Scientist: The target is a conserved protein from Caloramator, or possibly one domain of it.

Target sequence: MEDICKLKEDLERILERIKELYSMEFLTLCPLGKEHYKNMIIDSIDQAYLKLEETLNILRQNEGKRELKEFTLEELANFDGRNGKPAYVAVNGTVYDVTLIASWGGGSHFGVLAGKDVTEEYNKCHENENKLSKLEVVGKLKGSNL

Starting minibinder: SPSVDDAVDRFEDALKGRPNMIAMFDVVLELSDRASRGDSPEDVAKLIEVIEALLERLRFVRRARR

The two are predicted to dock like this:
Amino acid sequence: MEDICKLKEDLERILERIKELYSMEFLTLCPLGKEHYKNMIIDSIDQAYLKLEETLNILRQNEGKRELKEFTLEELANFDGRNGKPAYVAVNGTVYDVTLIASWGGGSHFGVLAGKDVTEEYNKCHENENKLSKLEVVGKLKGSNL
Amino acid sequence: SPSVDDAVDRFEDALKGRPNMIAMFDVVLELSDRASRGDSPEDVAKLIEVIEALLERLRFVRRARR
Repeated sequence: MEDICKLKEDLERILERIKELYSMEFLTLCPLGKEHYKNMIIDSIDQAYLKLEETLNILRQNEGKRELKEFTLEELANFDGRNGKPAYVAVNGTVYDVTLIASWGGGSHFGVLAGKDVTEEYNKCHENENKLSKLEVVGKLKGSNL
Repeated sequence: SPSVDDAVDRFEDALKGRPNMIAMFDVVLELSDRASRGDSPEDVAKLIEVIEALLERLRFVRRARR
């Protein structure tokens, strides 16, 4: 968040300068003066490029390190796929969104209900399969490390 | 008031035909303001996408000057 605020502040200054330089370039009749302002605009764009690149690198690193939401079993039970609620399941301590998976229609999958830890059921039916890699992760189950 | 989708549409229009550096920077500023106010992963992800597109355009323009 602070990195985004700093980006905003720095870009506001650079953009204001670029707008001013475009005005000066337009109003200047001398070809050498026009070229001077064009070079200053290029320099300001280069400054913006460097700031954007620096900030992008930081944002990408933070996106990969963002902590997942922790769910209790009680919180997870609220996401049972009924009454317009999303359908979530926990497998091996990870909470997945299964709302749009057709086999979970109505909040159940072959007798297994959404809103629950279904690790045992999953492991019985999907041994040696990685079906979870295509699901959206929405969090982790609190205390799953224990 | 403009939505995130409206801001993205303006940015894509600025990329398509005529490079408008001011319009592209304005969209980045708008998305930065939105992302800084909330803790929404979607807003940050969209800002990242727009910054990536702007950087690619700026690299192309910088090379073309030579």

Where do they meet?

Colleague: Binder helix 2 lies along target residues I4 to K19, and helix 3 mainly along I42 to R60. Every structure and effect here is predicted, and none is measured. Each variant is compared with the reference, the best design so far.

Scientist: True or false: L29→N with L47→F in the binder strengthens binding.

Colleague: False; predicted binding gets far weaker. L29 on helix 2 touches target K8, L11 and E12, and L47 on helix 3 touches target I4. The variant cannot be placed reliably, so either polar asparagine or bulky phenylalanine could be responsible.

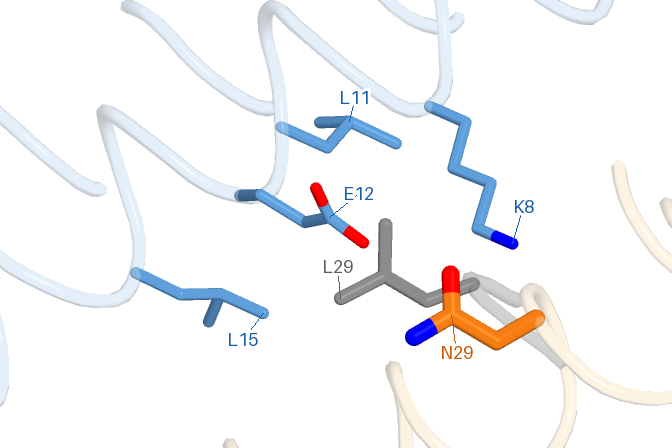
L29→N, with the old side chain gray, the new one orange, and target K8, L11, E12 and L15 blue. These views use one predicted model apiece and draw its polar contacts as dashes; the text counts only contacts that most of the models share.

Scientist: Should I expect S36→T, I48→V and E52→Q to boost binding?

Colleague: No, expect a decline. On helix 2, T36 keeps target I4 and adds C5. On helix 3, V48 still meets target L56 and L59, while Q52 trades a salt bridge with target R60 for a hydrogen bond. The lost charge may matter, but it isn't isolated.

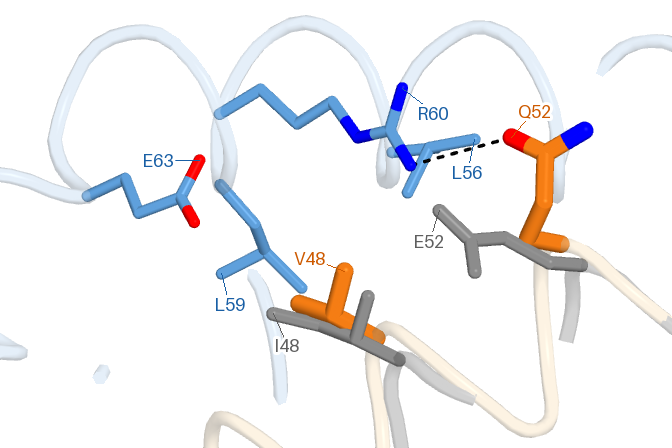
I48→V and E52→Q beside target L56, L59, R60 and E63.

Scientist: I'm thinking about L29→T, S32→F and L55→I. Worth it?

Colleague: Probably not; binding is predicted to fall steeply. In the reference, S32 on helix 2 grazes target I4, L7 and K8, and L55 on helix 3 rests against target Y49, L52 and E53. The variant has no dependable placement, so contacts cannot identify the cause.

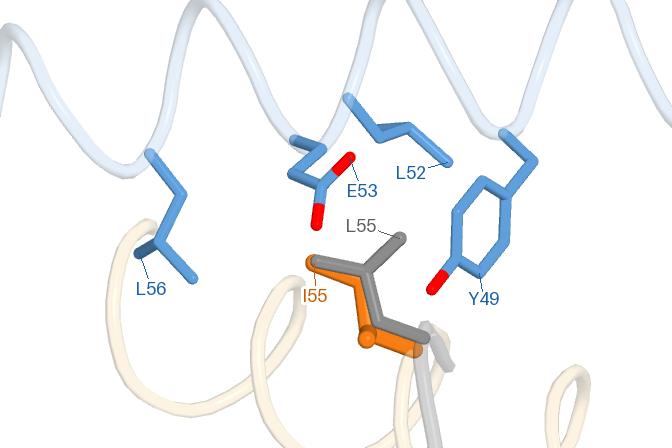
L55→I, overlaid on the reference pose, with target Y49, L52, E53 and L56.

Scientist: Does the variant with L29→F and R65→L bind less or more avidly than the reference?

Colleague: More avidly, as modelled, and it becomes the reference. F29 keeps the leucine's partners and also reaches target L15. At the end of helix 3, L65 gives up a salt bridge to target D46 but covers I41 as well as I42. Either edit may help by burying more hydrophobic surface.

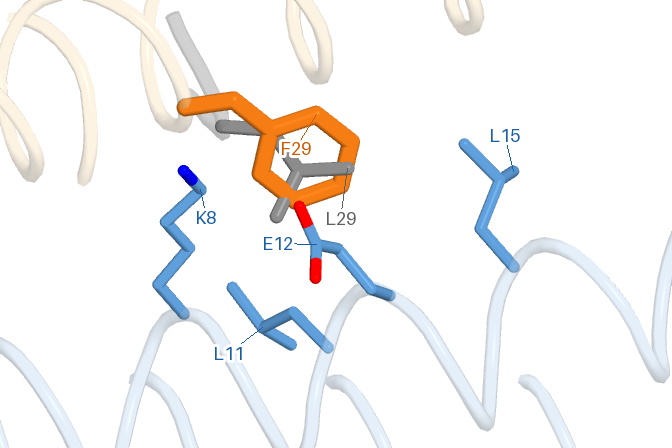
L29→F among target K8, L11, E12 and L15.

Scientist: True or false: L58→I strengthens binding.

Colleague: False; computed binding is much weaker. L58 on helix 3 nestles against target I45, A48 and Y49, whereas isoleucine retains only Y49. Both are equally large, so branching nearer the backbone probably spoils the fit.

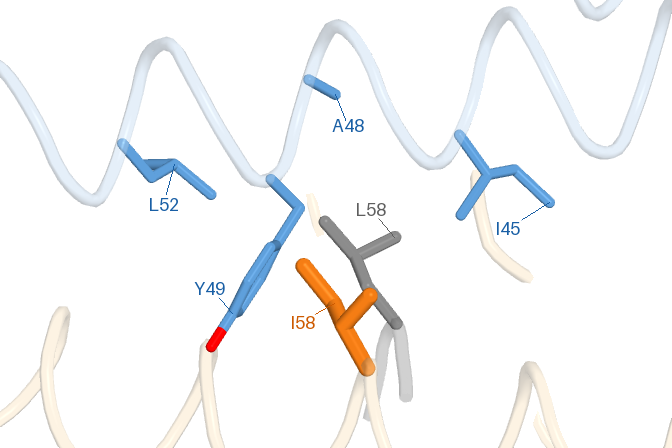
L58→I near target I45, A48, Y49 and L52.

Scientist: Should I expect a boost from E52→D?

Colleague: No, expect a decline. Aspartate preserves the salt bridge to target R60 but loses contact with target L56. Glutamate's extra methylene apparently lets it pack while pairing its charge.

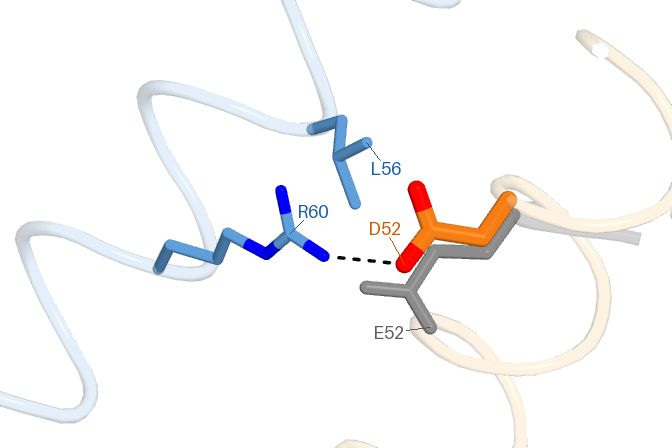
E52→D beside target L56 and R60.

Scientist: Are L54→F and R62→D worth making?

Colleague: Probably not; a large loss is predicted. On helix 3, L54 touches target L52, and R62 pairs with target D46. Aspartate could repel D46, or the ring could crowd L52, but the variant yields no trustworthy complex to settle it.

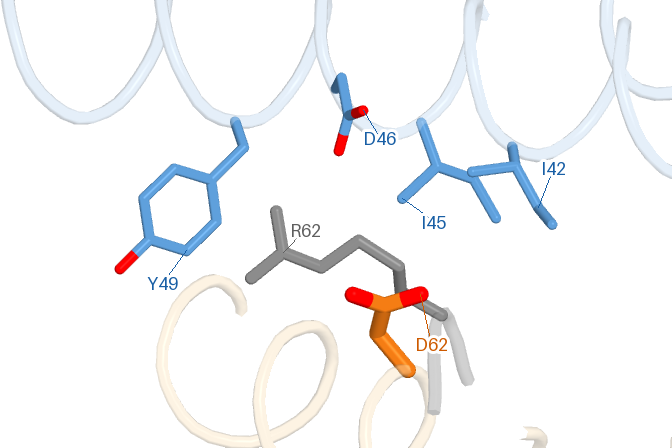
R62→D, overlaid on the reference pose, with target I42, I45, D46 and Y49.

Scientist: With L55→F, is binding less or more avid?

Colleague: Far less avid, by prediction. The new residue adds target E53 and L56 to the leucine's Y49 and L52, plus a backbone hydrogen bond to Y49. However, binder L47, E52 and L58 lose target I4, L56 and A48, respectively. The rigid ring seems to fit at its neighbours' expense.

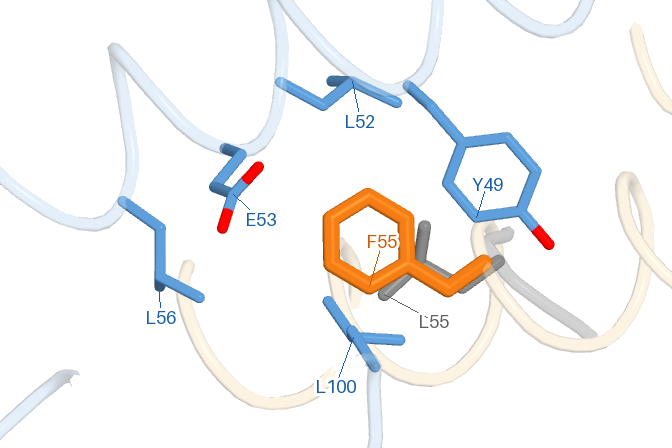
L55→F, with the old binder overlaid on the new pose, near target Y49, L52, E53 and L56.

Scientist: True or false: V44→E strengthens binding.

Colleague: True, predicted binding improves, and the edit is kept. Early in helix 3, valine only skims target L59 and R66. Glutamate lies against L59 and forms a salt bridge with R66, so its length and charge both seem useful.

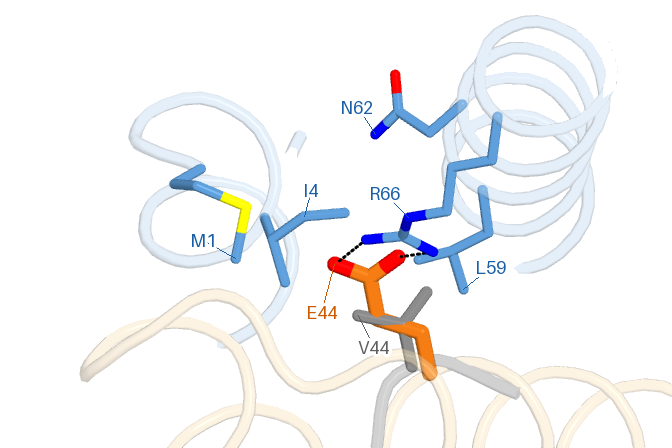
V44→E with target M1, I4, L59, N62 and R66.

Scientist: Should I expect F11→Y and F29→N to boost binding?

Colleague: No, expect weaker binding. On helix 1, tyrosine loses F11's contact with target Y22. N29 scarcely reaches target K8, L11 and E12 and misses L15. Both edits add polarity and remove packing, so either could contribute.

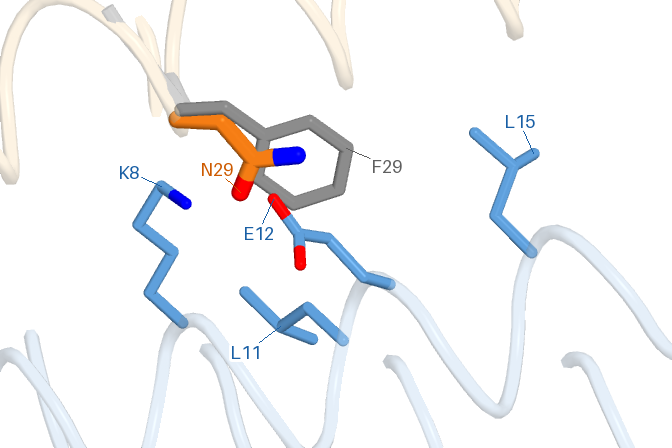
F29→N facing target K8, L11, E12 and L15.

Scientist: How about S3→A, D39→G and L55→M? Worth it?

Colleague: Not for binding; little change is expected, so the reference stays. Loop position 3 has no lasting target contact either way, and loop residue G39 forfeits a salt bridge with target R66. M55 keeps the leucine's partners, suggesting that a flexible chain fits there.

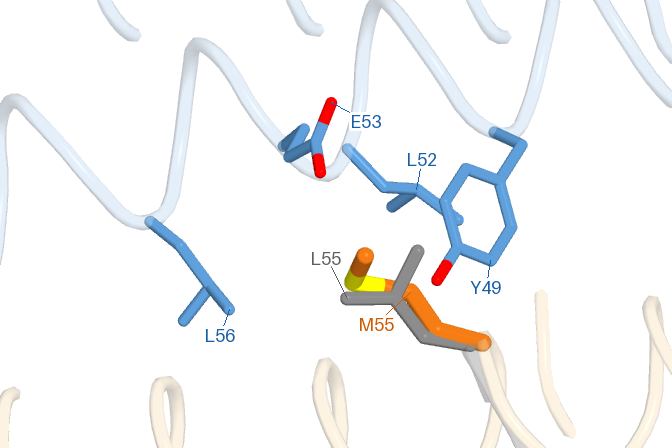
L55→M beside target Y49, L52, E53 and L56.

Scientist: Does the variant with L47→Q and L65→F bind less or more avidly?

Colleague: Much less avidly, as computed. Q47 nearly lets go of target L59, while F65 adds target Y22 and K38. The binder shifts, and its I22, F25 and F29 lose target K19, L15 and K8, respectively. Those losses may outweigh the new contacts.

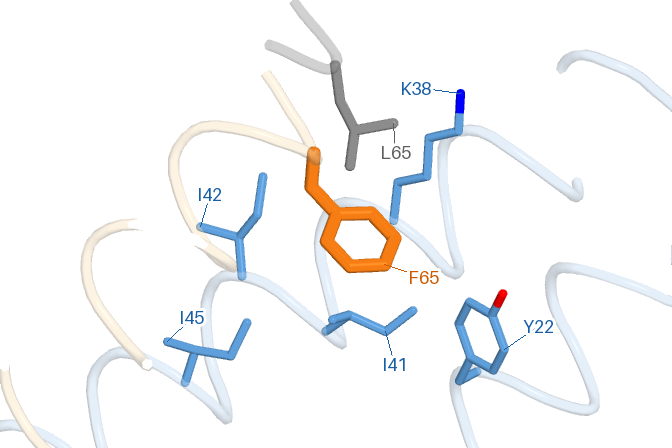
L65→F, with the old binder overlaid on the new pose, near target Y22, K38, I41, I42 and I45.

Scientist: True or false: F25→M, P41→D and R59→L strengthen binding.

Colleague: False; modelled binding drops sharply. F25 on helix 2 spans target L15 and A48, but methionine holds only L15. On helix 3, D41 gains a salt bridge to target R66, and L59 loses arginine's hydrogen bond to target Y49. This variant cannot separate those effects.

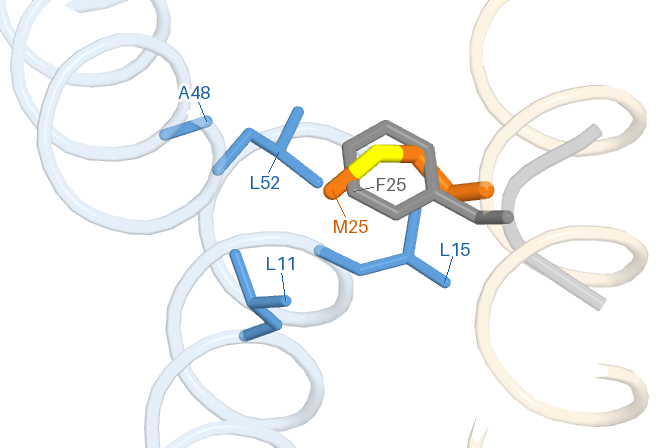
F25→M near target L11, L15, A48 and L52.

Scientist: Should I expect a boost from V4→G, D6→S and F25→M?

Colleague: No, expect a decline. Positions 4 and 6 on helix 1 make no stable target contact before or after. M25 again misses target A48, though glycine might also loosen helix 1.

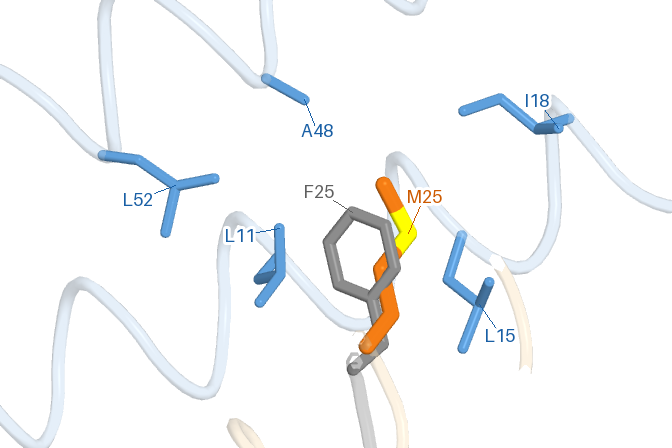
F25→M with target L11, L15, I18, A48 and L52.

Scientist: Is F25→M worth making alone?

Colleague: Probably not; binding is predicted to fall a long way. Methionine exchanges target A48 for I18, binder F29 loses target L11 and L15, and binder L58 loses target A48. The ring probably supports packing across both target helices. The contacts don't clearly explain the milder loss alongside the helix 1 edits.

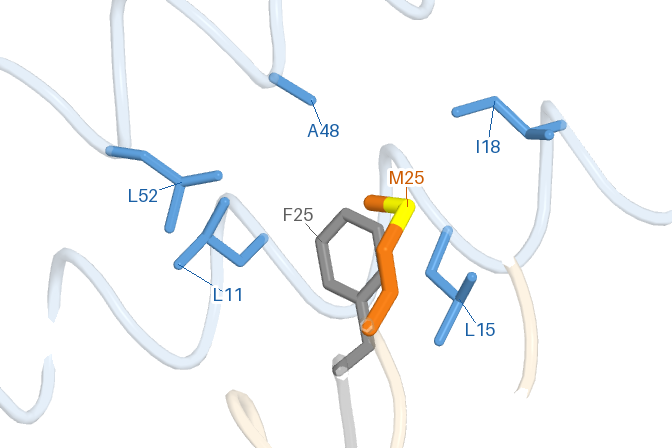
F25→M among target L11, L15, I18, A48 and L52.

Scientist: With S32→M, L55→M and V61→S, is binding less or more avid?

Colleague: More avid, by prediction, and these edits are kept. Where S32 meets only target K8, methionine also reaches I4, L7 and L11. M55 adds target L56, while S61 on helix 3 largely withdraws from target I45. Filling the hydrophobic patch at position 32 is a plausible cause, but no variant isolates it.

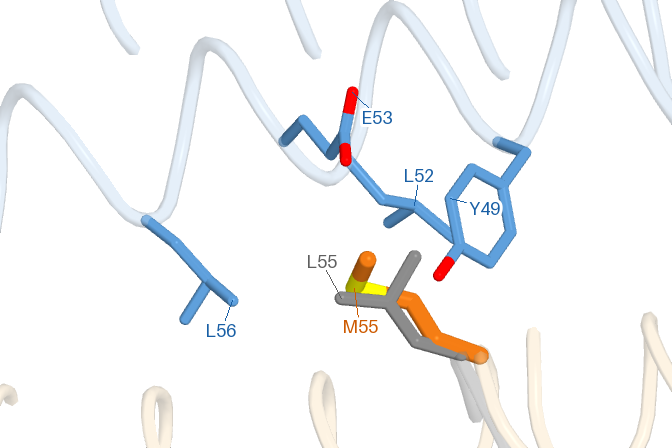
L55→M against target Y49, L52, E53 and L56.

Scientist: Which design is best overall?

Colleague: That one, predicted to bind far better than the start. It carries L29→F, S32→M, V44→E, L55→M, V61→S and R65→L.

Final sequence: SPSVDDAVDRFEDALKGRPNMIAMFDVVFELMDRASRGDSPEDEAKLIEVIEALMERLRFSRRALR

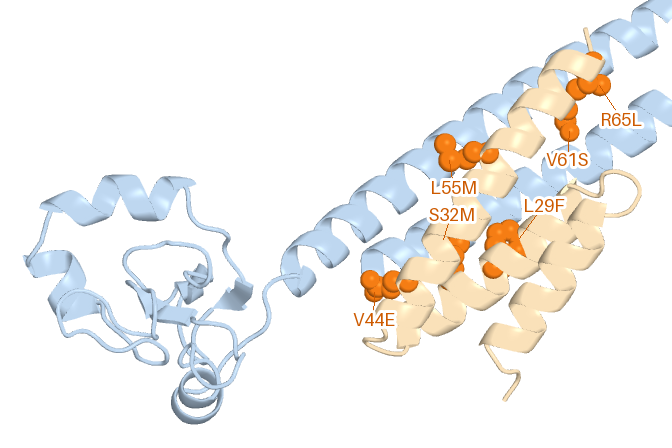
The final complex, with the target pale blue, the binder pale orange, and side chains that differ from the start as orange spheres.

Scientist: What does this target want from a binder?

Colleague: The predictions favor a closely fitted hydrophobic face bordered by complementary charges. On helix 2, that means phenylalanine at 25 and, judging from combined edits, phenylalanine at 29 and methionine at 32, covering the target from I4 to L15. On helix 3, they favor leucine at 58 and leucine or methionine at 55, with aliphatic chains retained at 47, 48, 51, 54 and 65.

At the border, they favor glutamates at 44 and 52, long enough to touch target L59 and L56 while pairing with R66 and R60. The best design also keeps D33 opposite target K8 and R62 opposite target D46.

Single edits argue against methionine at 25, aspartate at 52, phenylalanine at 55 and isoleucine at 58. Small polar residues at 29 and a reversed charge at 62 are suspect too, though seen only in combinations. Added bulk looks useful only where the surrounding packing largely survives.